# Fitting a nanobody to an excisionase-family protein

This site poses a problem of mixed chemistry. Its short strands and neighboring loops display nonpolar side chains among lysine, arginine and exposed backbone groups. A binder has to cover the greasy parts while leaving the polar ones either paired or wet. The target was an excisionase-family DNA binding domain-containing protein from Acidaminococcaceae, and the sequence may be just one domain of it.

Target sequence: MNEEKNTKDSTINSEDLIYVEDVIKMFGGKITKNIIYAWIREKKLPAMKVGRRFVFSRKRVQAFMAKRLGLAS

Starting nanobody (VHH): QVQLQESGGGLVQAGGSLRLSCAASGNTSNIASMGWYRQAPGKERELVASILLNRYIKYADSVKGRFTISRDNAKNTVYLQMNSLKPEDTAVYYCAAGAWTGEAGNWHDASAMNYWGQGTQVTVSS

Backbone model:
């Protein structure tokens, strides 16, 4: 699978791209992977797949969190 | 809506080089991936190269080592440097962009792309 192969990955933009583990940390460790997978299935949390892993936008996860807490008005 | 504008296509001799550019405009904040696809007459559209942010890159096997994709996120622009061009590279080259969505698809698949440019002709003569 070439999508991860031999690219000269740059960490310059890694701040914008996060993984399931980072999403859990953003929720204070209070949610599980299965909850995140359910949000993806329900089309509530935007994600993309890289190989078998999900990736997310930090900004988009932050907006999702704000919406769930009722802070977006 | 996002609009994609390709430039840099044209006619070149085999062994030559071209650089394609694609600028995204409009509501670009939701763009995650950008890439290049090509379609030769009588053939299906195929991936050439795609880039997710500036982190993950996928090339078609037929272009590896010859083509280089890069992205300037500040300008919402993706580039394709095409070296050592061959007649079989002749095609219409389309820029595409995939937005963050609630549906998780393979990031480099054409089906995951939400926006498409009009295409630019690349012709490589022998």
């Amino acid at each position: 699978m070439n999508e991860e192969k031999n690219t000269k990955d740059s960490t310059i933009n890694s701040e914008d791209l996060i993984y399931v583990e980072d999403v859990i940390k953003m929720f204070g460790g209070k949610i599980t992977k299965n909850i995140i997978y359910a949000w993806i299935r329900e089309k509530k949390l935007p994600a993309m797949k890289v190989g078998r892993r999900f990736v997310f936008s930090r900004k988009r996860v932050q907006a999702f969190m704000a919406k769930r807490l009722g802070l977006a008005s | 809506q996002v609009q994609l504008q390709e430039s840099g296509g044209g006619l070149v001799q085999a062994g030559g080089s071209l650089r394609l550019s694609c600028a995204a405009s409009g509501n670009t904040s939701n763009i995650a991936s950008m890439g290049w696809y090509r379609q030769a007459p009588g053939k299906e559209r195929e991936l050439v190269a795609s880039i997710l942010l500036n982190r993950y890159i996928k090339y078609a096997d037929s272009v590896k080592g010859r083509f280089t994709i890069s992205r300037d996120n500040a300008k919402n622009t993706v580039y394709l440097q095409m070296n050592s061009l061959k007649p079989e590279d002749t095609a219409v080259y389309y820029c595409a962009a995939g937005a963050w969505t609630g549906e998780a698809g393979n990031w480099h698949d054409a089906s995951a792309m939400n926006y498409w440019g009009q295409g630019t002709q690349v012709t490589v003569s022998s």

All structures and binding effects here came from computation rather than measurement. Numbering is sequential along each chain and follows no antibody scheme. Every substitution was in the nanobody, and each mutant was built from and compared with the working design, the best one up to that point.

## Mutant 1

Proline went in place of Tyr59, a CDR2 residue with no lasting target contact. Predicted binding was about the same, and the starting design stayed. Pro59 only grazed target Glu4, suggesting that this position contributed little.

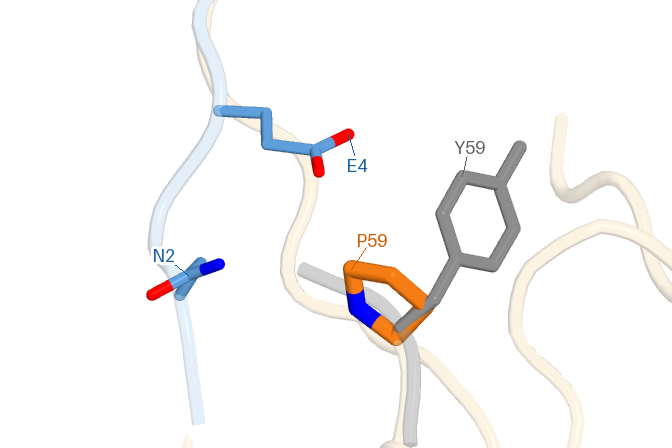
Proline (orange) in place of Tyr59 (gray), with target Asn2 and Glu4 (blue). Each close-up shows one of several predicted models, with close polar atoms joined by dashes; some don't hold up in repeat predictions, and the text doesn't count them.

## Mutant 2

This mutant had glutamate in place of Asn54 and aspartate in place of Lys58 in CDR2, plus tyrosine in place of Trp100 in CDR3. Asn54 had no regular partner, Lys58 touched target Asn2, and Trp100 lay against target Pro46, Ala47, Met48, Val55, Phe56, Ser57 and Arg60.

It was predicted to bind far more weakly and was dropped. No reliable binding geometry emerged. A smaller ring bearing a hydroxyl may have suited that largely nonpolar patch poorly, but the added negative charges could also have been responsible.

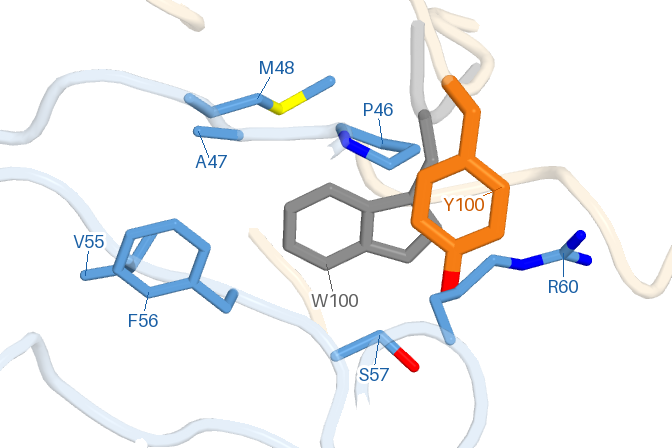
Tyrosine in place of Trp100, overlaid on the earlier pose, with target residues including Pro46, Met48 and Arg60.

## Mutant 3

In CDR3, leucine stood in place of Asn106, which had brushed target Glu3 and Lys49. The mutant was predicted to bind more tightly and became the working design. Leu106 rested against target Lys49, probably because lysine's long hydrocarbon stem offers a nonpolar surface below its charged tip.

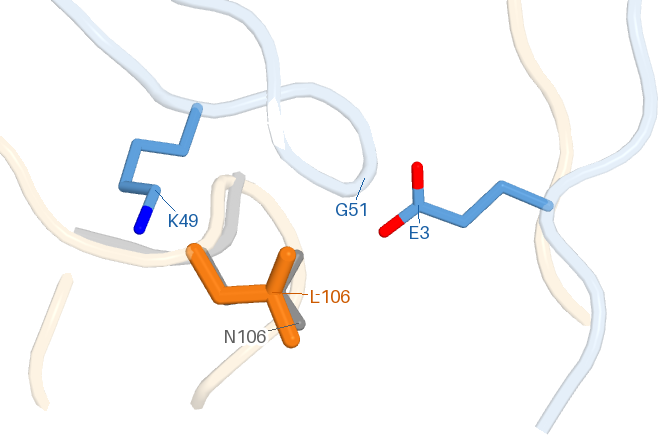
Leucine in place of Asn106, with target Glu3, Lys49 and Gly51.

## Mutant 4

Valine in place of Trp100 came with glutamate in place of Ala104. Trp100's broad patch now included target Leu17, while Ala104, also in CDR3, touched target Ala47 and Phe54.

Predicted binding was much weaker, and neither substitution was kept. The complex could not be modelled with confidence. Valine covers less area than tryptophan, and glutamate is costly to bury, so either could have been the cause.

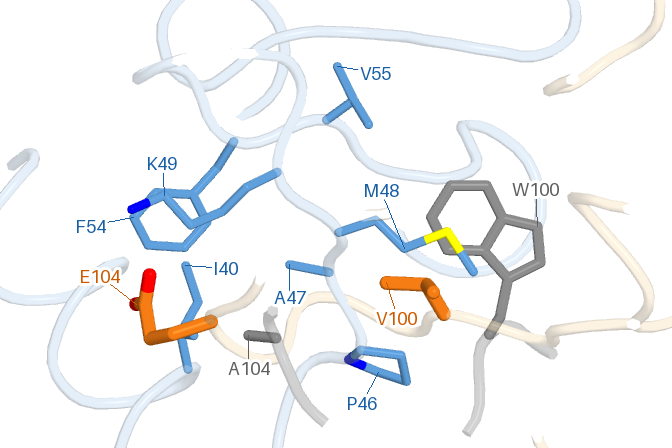
Valine in place of Trp100 and glutamate in place of Ala104, overlaid on the earlier pose near target Ala47, Met48 and Phe54.

## Mutant 5

Phenylalanine was put in place of CDR2's Tyr56, which lay against target Leu17 and Val50 and hydrogen-bonded to target Tyr19. Computed binding hardly changed, so tyrosine stayed. The new ring kept both nonpolar contacts without the hydrogen bond, which perhaps had been worth little more than a bond to water.

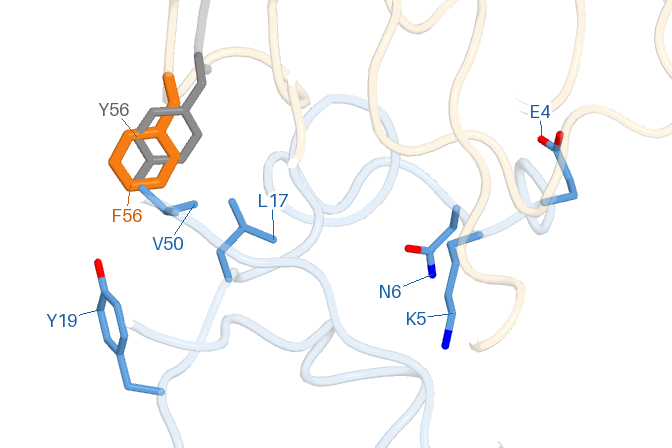
Phenylalanine in place of Tyr56, with target Leu17, Tyr19 and Val50.

## Mutant 6

CDR3 received leucine in place of Gly98, which grazed target Met48, and asparagine in place of Glu103, which formed a salt bridge with target Lys43.

The mutant was predicted to bind about equally well and was not adopted. Leu98 and the nanobody's Leu52 both gained contact with target Met48, while Asn103 touched and hydrogen-bonded to target Lys43. Either the salt bridge mattered little or the new contacts offset its loss.

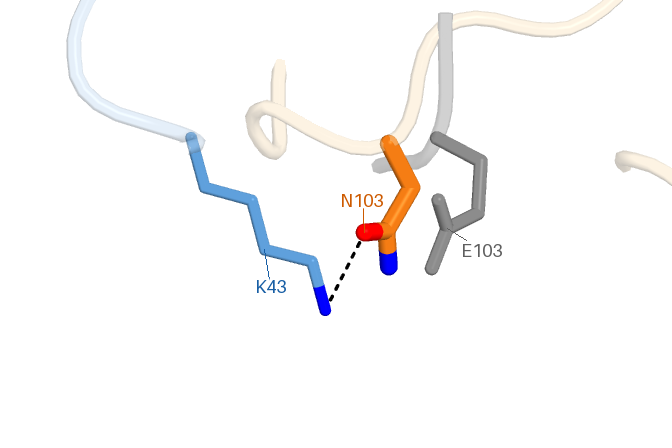
Asparagine in place of Glu103, with target Lys43.

## Mutant 7

This mutant combined phenylalanine in place of Tyr56, glycine in place of Tyr59 and phenylalanine in place of Trp100. Tyr56 had met target Leu17, Tyr19 and Val50, Tyr59 nothing consistently, and Trp100 its broad patch.

It was predicted to bind more weakly and was set aside. Position 56 again lost its hydrogen bond, Gly59 made no lasting contact, and Phe100 kept the patch except for target Arg60. The smaller ring's reach was a plausible cause, though glycine may also have loosened CDR2.

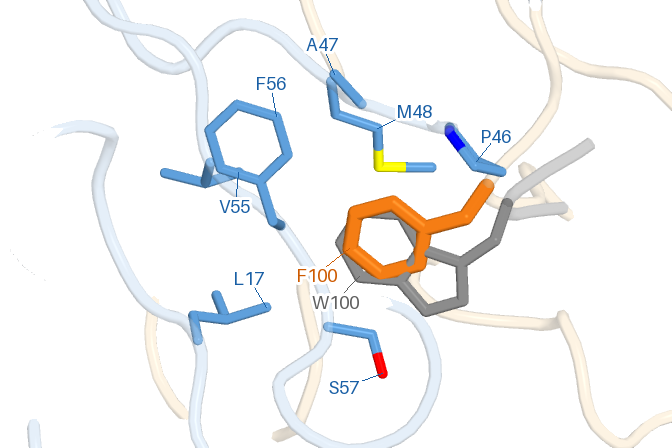
Phenylalanine in place of Trp100, with target residues including Pro46, Met48 and Val55.

## Mutant 8

Phenylalanine went in place of both Tyr56 and Trp107. Tyr56 had the same partners as before. Trp107, in CDR3, touched target Met48 and Val50 and shared a backbone hydrogen bond with target Lys49.

Tighter binding was predicted, and both substitutions were carried forward. The nanobody's Phe56 kept its nonpolar contacts, and Phe107 kept the backbone bond and target Val50. Leu106 gained target Gly51, while Trp100 lost target Val55. Since the substitution at 56 had been neutral alone, Phe107 or the pairing probably helped, perhaps by letting CDR3 settle differently.

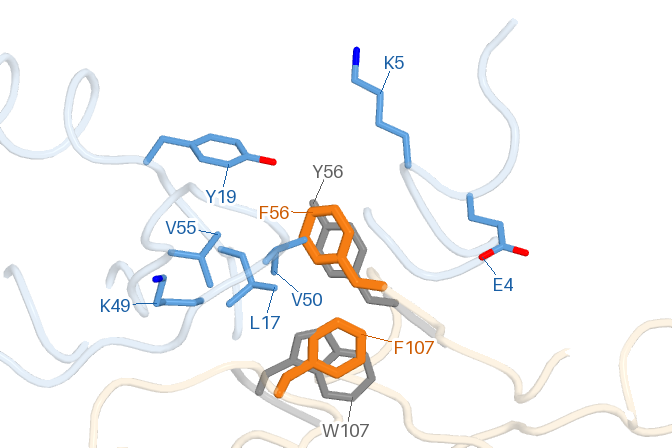
Phenylalanine in place of Tyr56 and Trp107, with target Leu17, Tyr19, Lys49 and Val50.

## Mutant 9

The substitutions were histidine in place of Asn54, isoleucine in place of Ala104 and tyrosine in place of Phe107. Asn54 lacked a steady partner, Ala104 touched target Ala47, and Phe107 engaged target Lys49 and Val50.

The mutant was expected to bind far more weakly and was discarded. It had no dependable pose. Branched isoleucine may have crowded a space suited to alanine, but its effect could not be separated from the others.

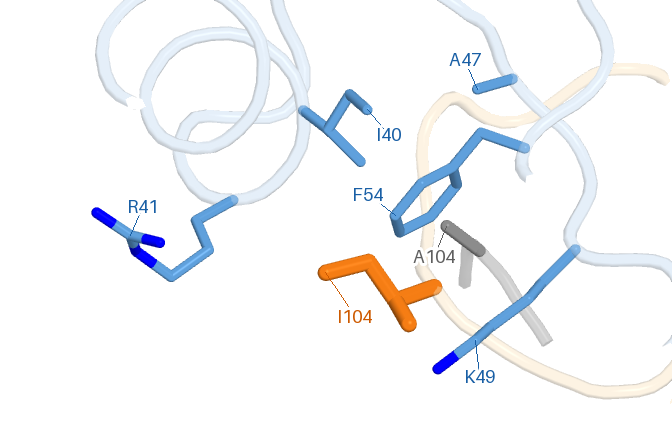
Isoleucine in place of Ala104, with target Ile40, Ala47 and Phe54.

## Mutant 10

Serine was tried in place of Ala112, a CDR3 residue without sustained target contact. Predicted affinity stayed level, and the working design was retained. Serine found no partner either, which probably explained the indifference.

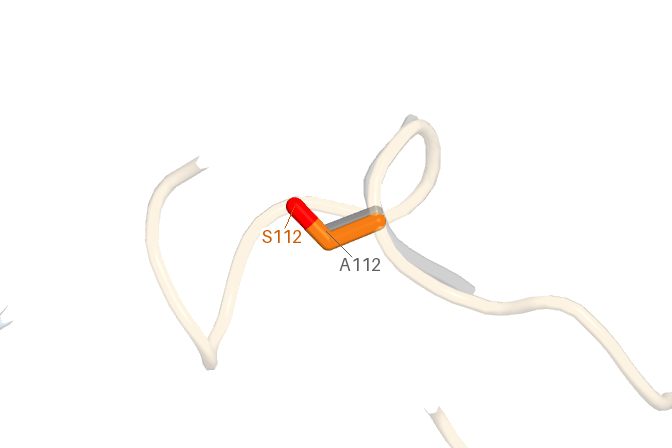
Serine in place of Ala112, with no target residue near enough to draw.

## Mutant 11

Here tyrosine stood in place of Asn54, glutamine in place of Phe56 and phenylalanine in place of Trp100. Asn54 had no regular contact, Phe56 covered target Leu17 and Val50, and Trp100 occupied its patch.

Modelled binding weakened sharply, so nothing was kept. No trustworthy pose was found. Disturbing both aromatic contacts may have removed too much nonpolar surface, and a role for position 54 remained possible.

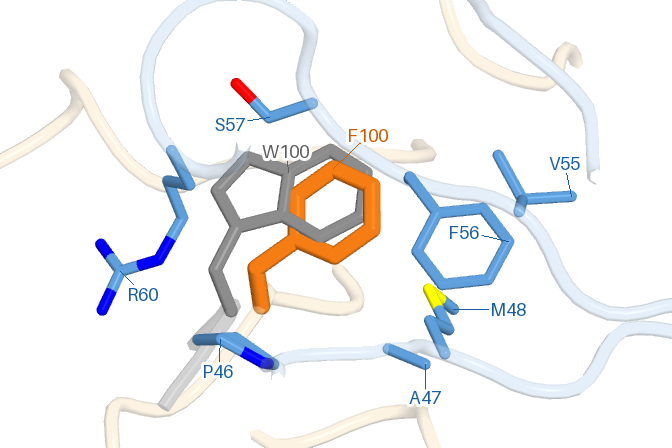
Phenylalanine in place of Trp100, with target residues including Pro46, Met48 and Arg60.

## Mutant 12

Serine went in place of CDR3's Gly105, whose backbone hydrogen-bonded to that of target Lys49. The prediction was essentially unchanged, and glycine stayed. Ser105 made the same bond, consistent with a main-chain interaction that tolerated a small side chain.

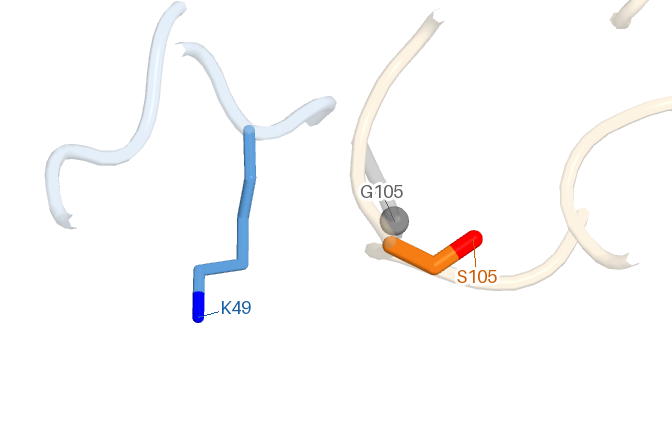
Serine in place of Gly105, with target Lys49.

## Mutant 13

Leucine in place of Gly98, which only skimmed target Met48, was now tested alone. It was predicted to bind about as tightly and was not retained. Leu98 lay against that methionine, but the extra contact brought no evident benefit.

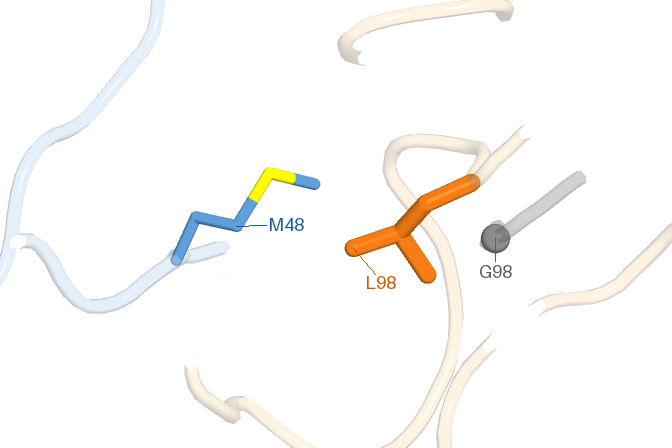
Leucine in place of Gly98, with target Met48.

## Mutant 14

CDR2 took threonine in place of Asn54, which had no steady partner, and glutamate in place of Phe56, which covered target Leu17 and Val50.

Far weaker binding was predicted, and the mutant was rejected. Its placement on the target was uncertain. A carboxylate facing leucine and valine would shed water without gaining a partner, a likely penalty, although threonine may have contributed.

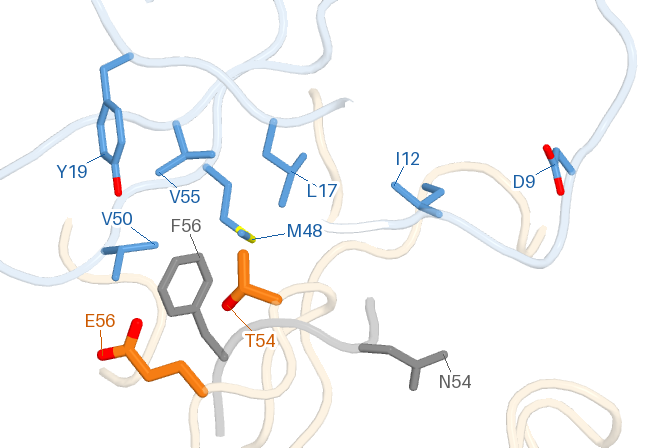
Glutamate in place of Phe56 and threonine in place of Asn54, with target Leu17, Tyr19 and Val50.

## Mutant 15

Threonine in place of Ser33, in CDR1, accompanied tyrosine in place of Leu106. Ser33 had brushed target Met48, and Leu106 had touched target Lys49 and Gly51.

Computed binding was similar, leaving the working design as it was. Thr33 still only brushed target Met48, and the nanobody's Ala32 lost contact with it. Tyr106 kept target Lys49 alone, suggesting that a ring could also cover the lysine stem.

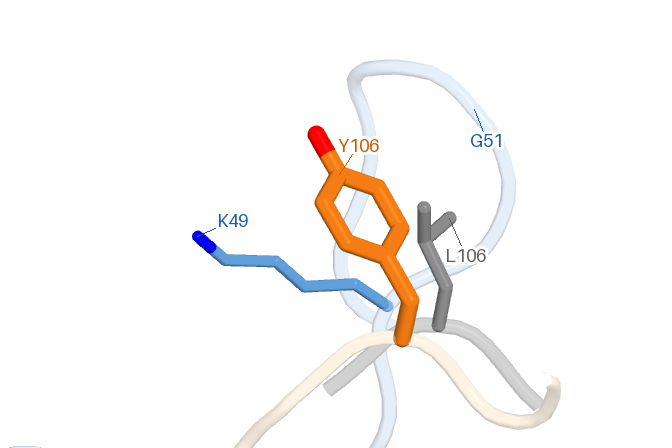
Tyrosine in place of Leu106, with target Lys49 and Gly51.

## Mutant 16

Aspartate was put in place of Ala104, which sat against target Ala47. The mutant was predicted to bind more weakly, so alanine remained. Asp104 met target Ile40 instead. A larger, charged group probably fitted this nonpolar spot poorly, in line with the mutants that carried glutamate or isoleucine here.

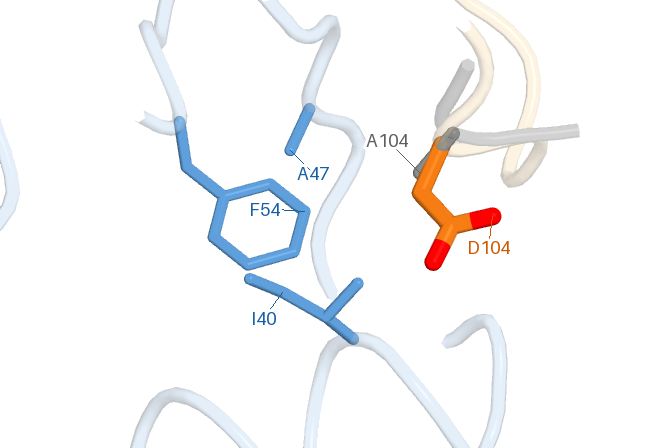
Aspartate in place of Ala104, with target Ile40, Ala47 and Phe54.

## Mutant 17

Leucine stood in place of Phe56, the ring over target Leu17 and Val50. Predicted binding weakened, and phenylalanine was kept. Leu56 touched the same residues, but the nanobody's pose shifted. Nonpolar character was apparently insufficient, and a flat ring may have helped seat the loop.

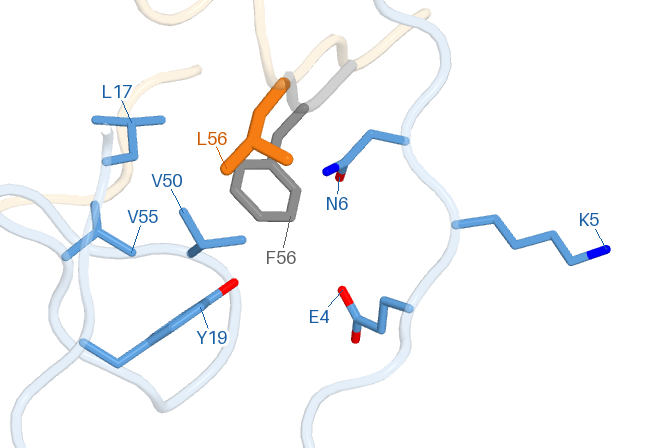
Leucine in place of Phe56, with target Leu17, Val50 and Val55.

## Mutant 18

Glycine went in place of Leu53, a CDR2 residue resting on target Glu15 and Leu17. Predicted to bind more tightly, this mutant became the working design. Gly53 scarcely reached target Leu17, but the nanobody's Leu52, Phe56 and Trp100 all gained contact with target Val55. Removing bulk, or freeing the backbone, may have let them approach the strand.

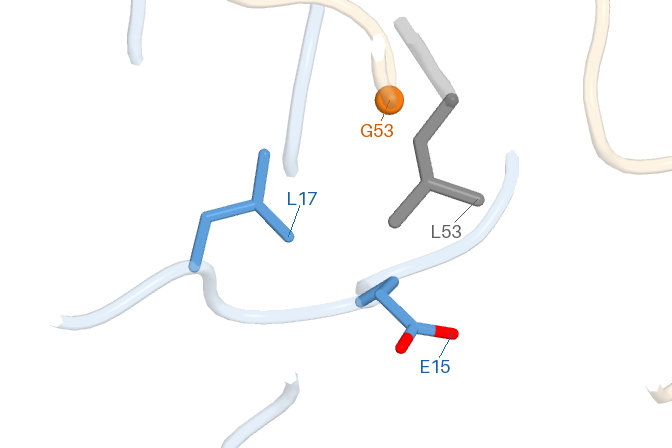
Glycine in place of Leu53, with target Glu15 and Leu17.

## Mutant 19

CDR3 received alanine in place of Gly98, glycine in place of Glu103 and serine in place of Ala112. Gly98 had grazed target Met48, Glu103 had paired with target Lys43, and Ala112 had no regular partner.

The mutant was predicted to bind more tightly, and all three were kept. Ala98 lay against target Met48, Gly103 grazed target Ala47 and Met48, and Ser112 brushed that methionine too. The salt bridge disappeared, as did the packing of Arg55 against target Leu17 and of Trp100 against target Val55. Small residues may have fitted CDR3 around the methionine, but no single substitution could be credited.

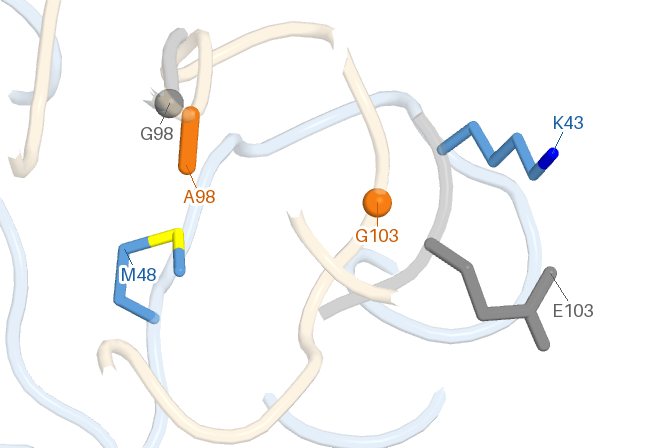
Glycine in place of Glu103 and alanine in place of Gly98, with target Lys43 and Met48.

## The resulting design

Mutant 19 was the best overall, with a confidently modelled interface, and was predicted to bind far more tightly than the start. It had acquired Gly53, Phe56, Ala98, Gly103, Leu106, Phe107 and Ser112.

Final sequence: QVQLQESGGGLVQAGGSLRLSCAASGNTSNIASMGWYRQAPGKERELVASILGNRFIKYADSVKGRFTISRDNAKNTVYLQMNSLKPEDTAVYYCAAAAWTGGAGLFHDASSMNYWGQGTQVTVSS

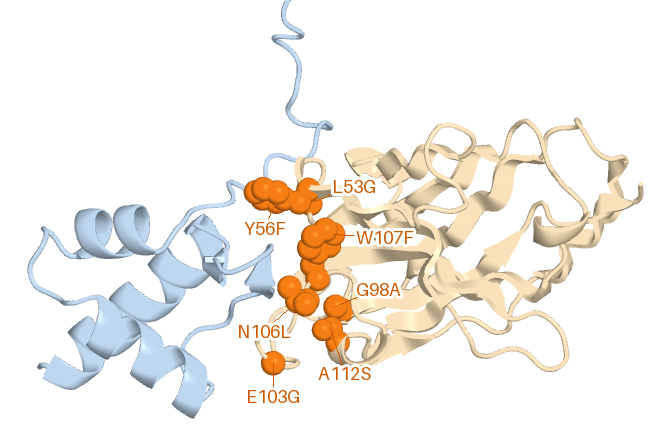
The final complex, with the target pale blue, the nanobody pale orange and side chains that differ from the start as orange spheres.

## What the target wants from a binder

The predictions favored aromatic anchors on the nanobody: tryptophan at 100, spanning the target patch around Pro46, Met48 and Arg60, and phenylalanine or tyrosine at 56, over target Leu17 and Val50. Nanobody positions 105 and 107 supplied backbone hydrogen bonds to target Lys49. Leucine or tyrosine at 106 covered that lysine, and phenylalanine at 107 met target Val50. In CDR1, Ser29 and Asn30 hydrogen-bonded to target Arg60, though neither was varied.

Around the anchors, the predictions favored small residues: glycine at 53, alanine at 104 and, as part of a combination, alanine at 98 and glycine at 103. The hydrogen bond to target Tyr19 and the salt bridge to target Lys43 appeared dispensable.

They argued against aspartate at 104 and leucine at 56. With less certainty, because other substitutions came along, they also disfavored bulk at 104, glutamine or glutamate at 56, and smaller side chains at 100. Nanobody Asn54 deserves caution too: it was never changed alone, but every mutant that replaced it was predicted to bind far more weakly.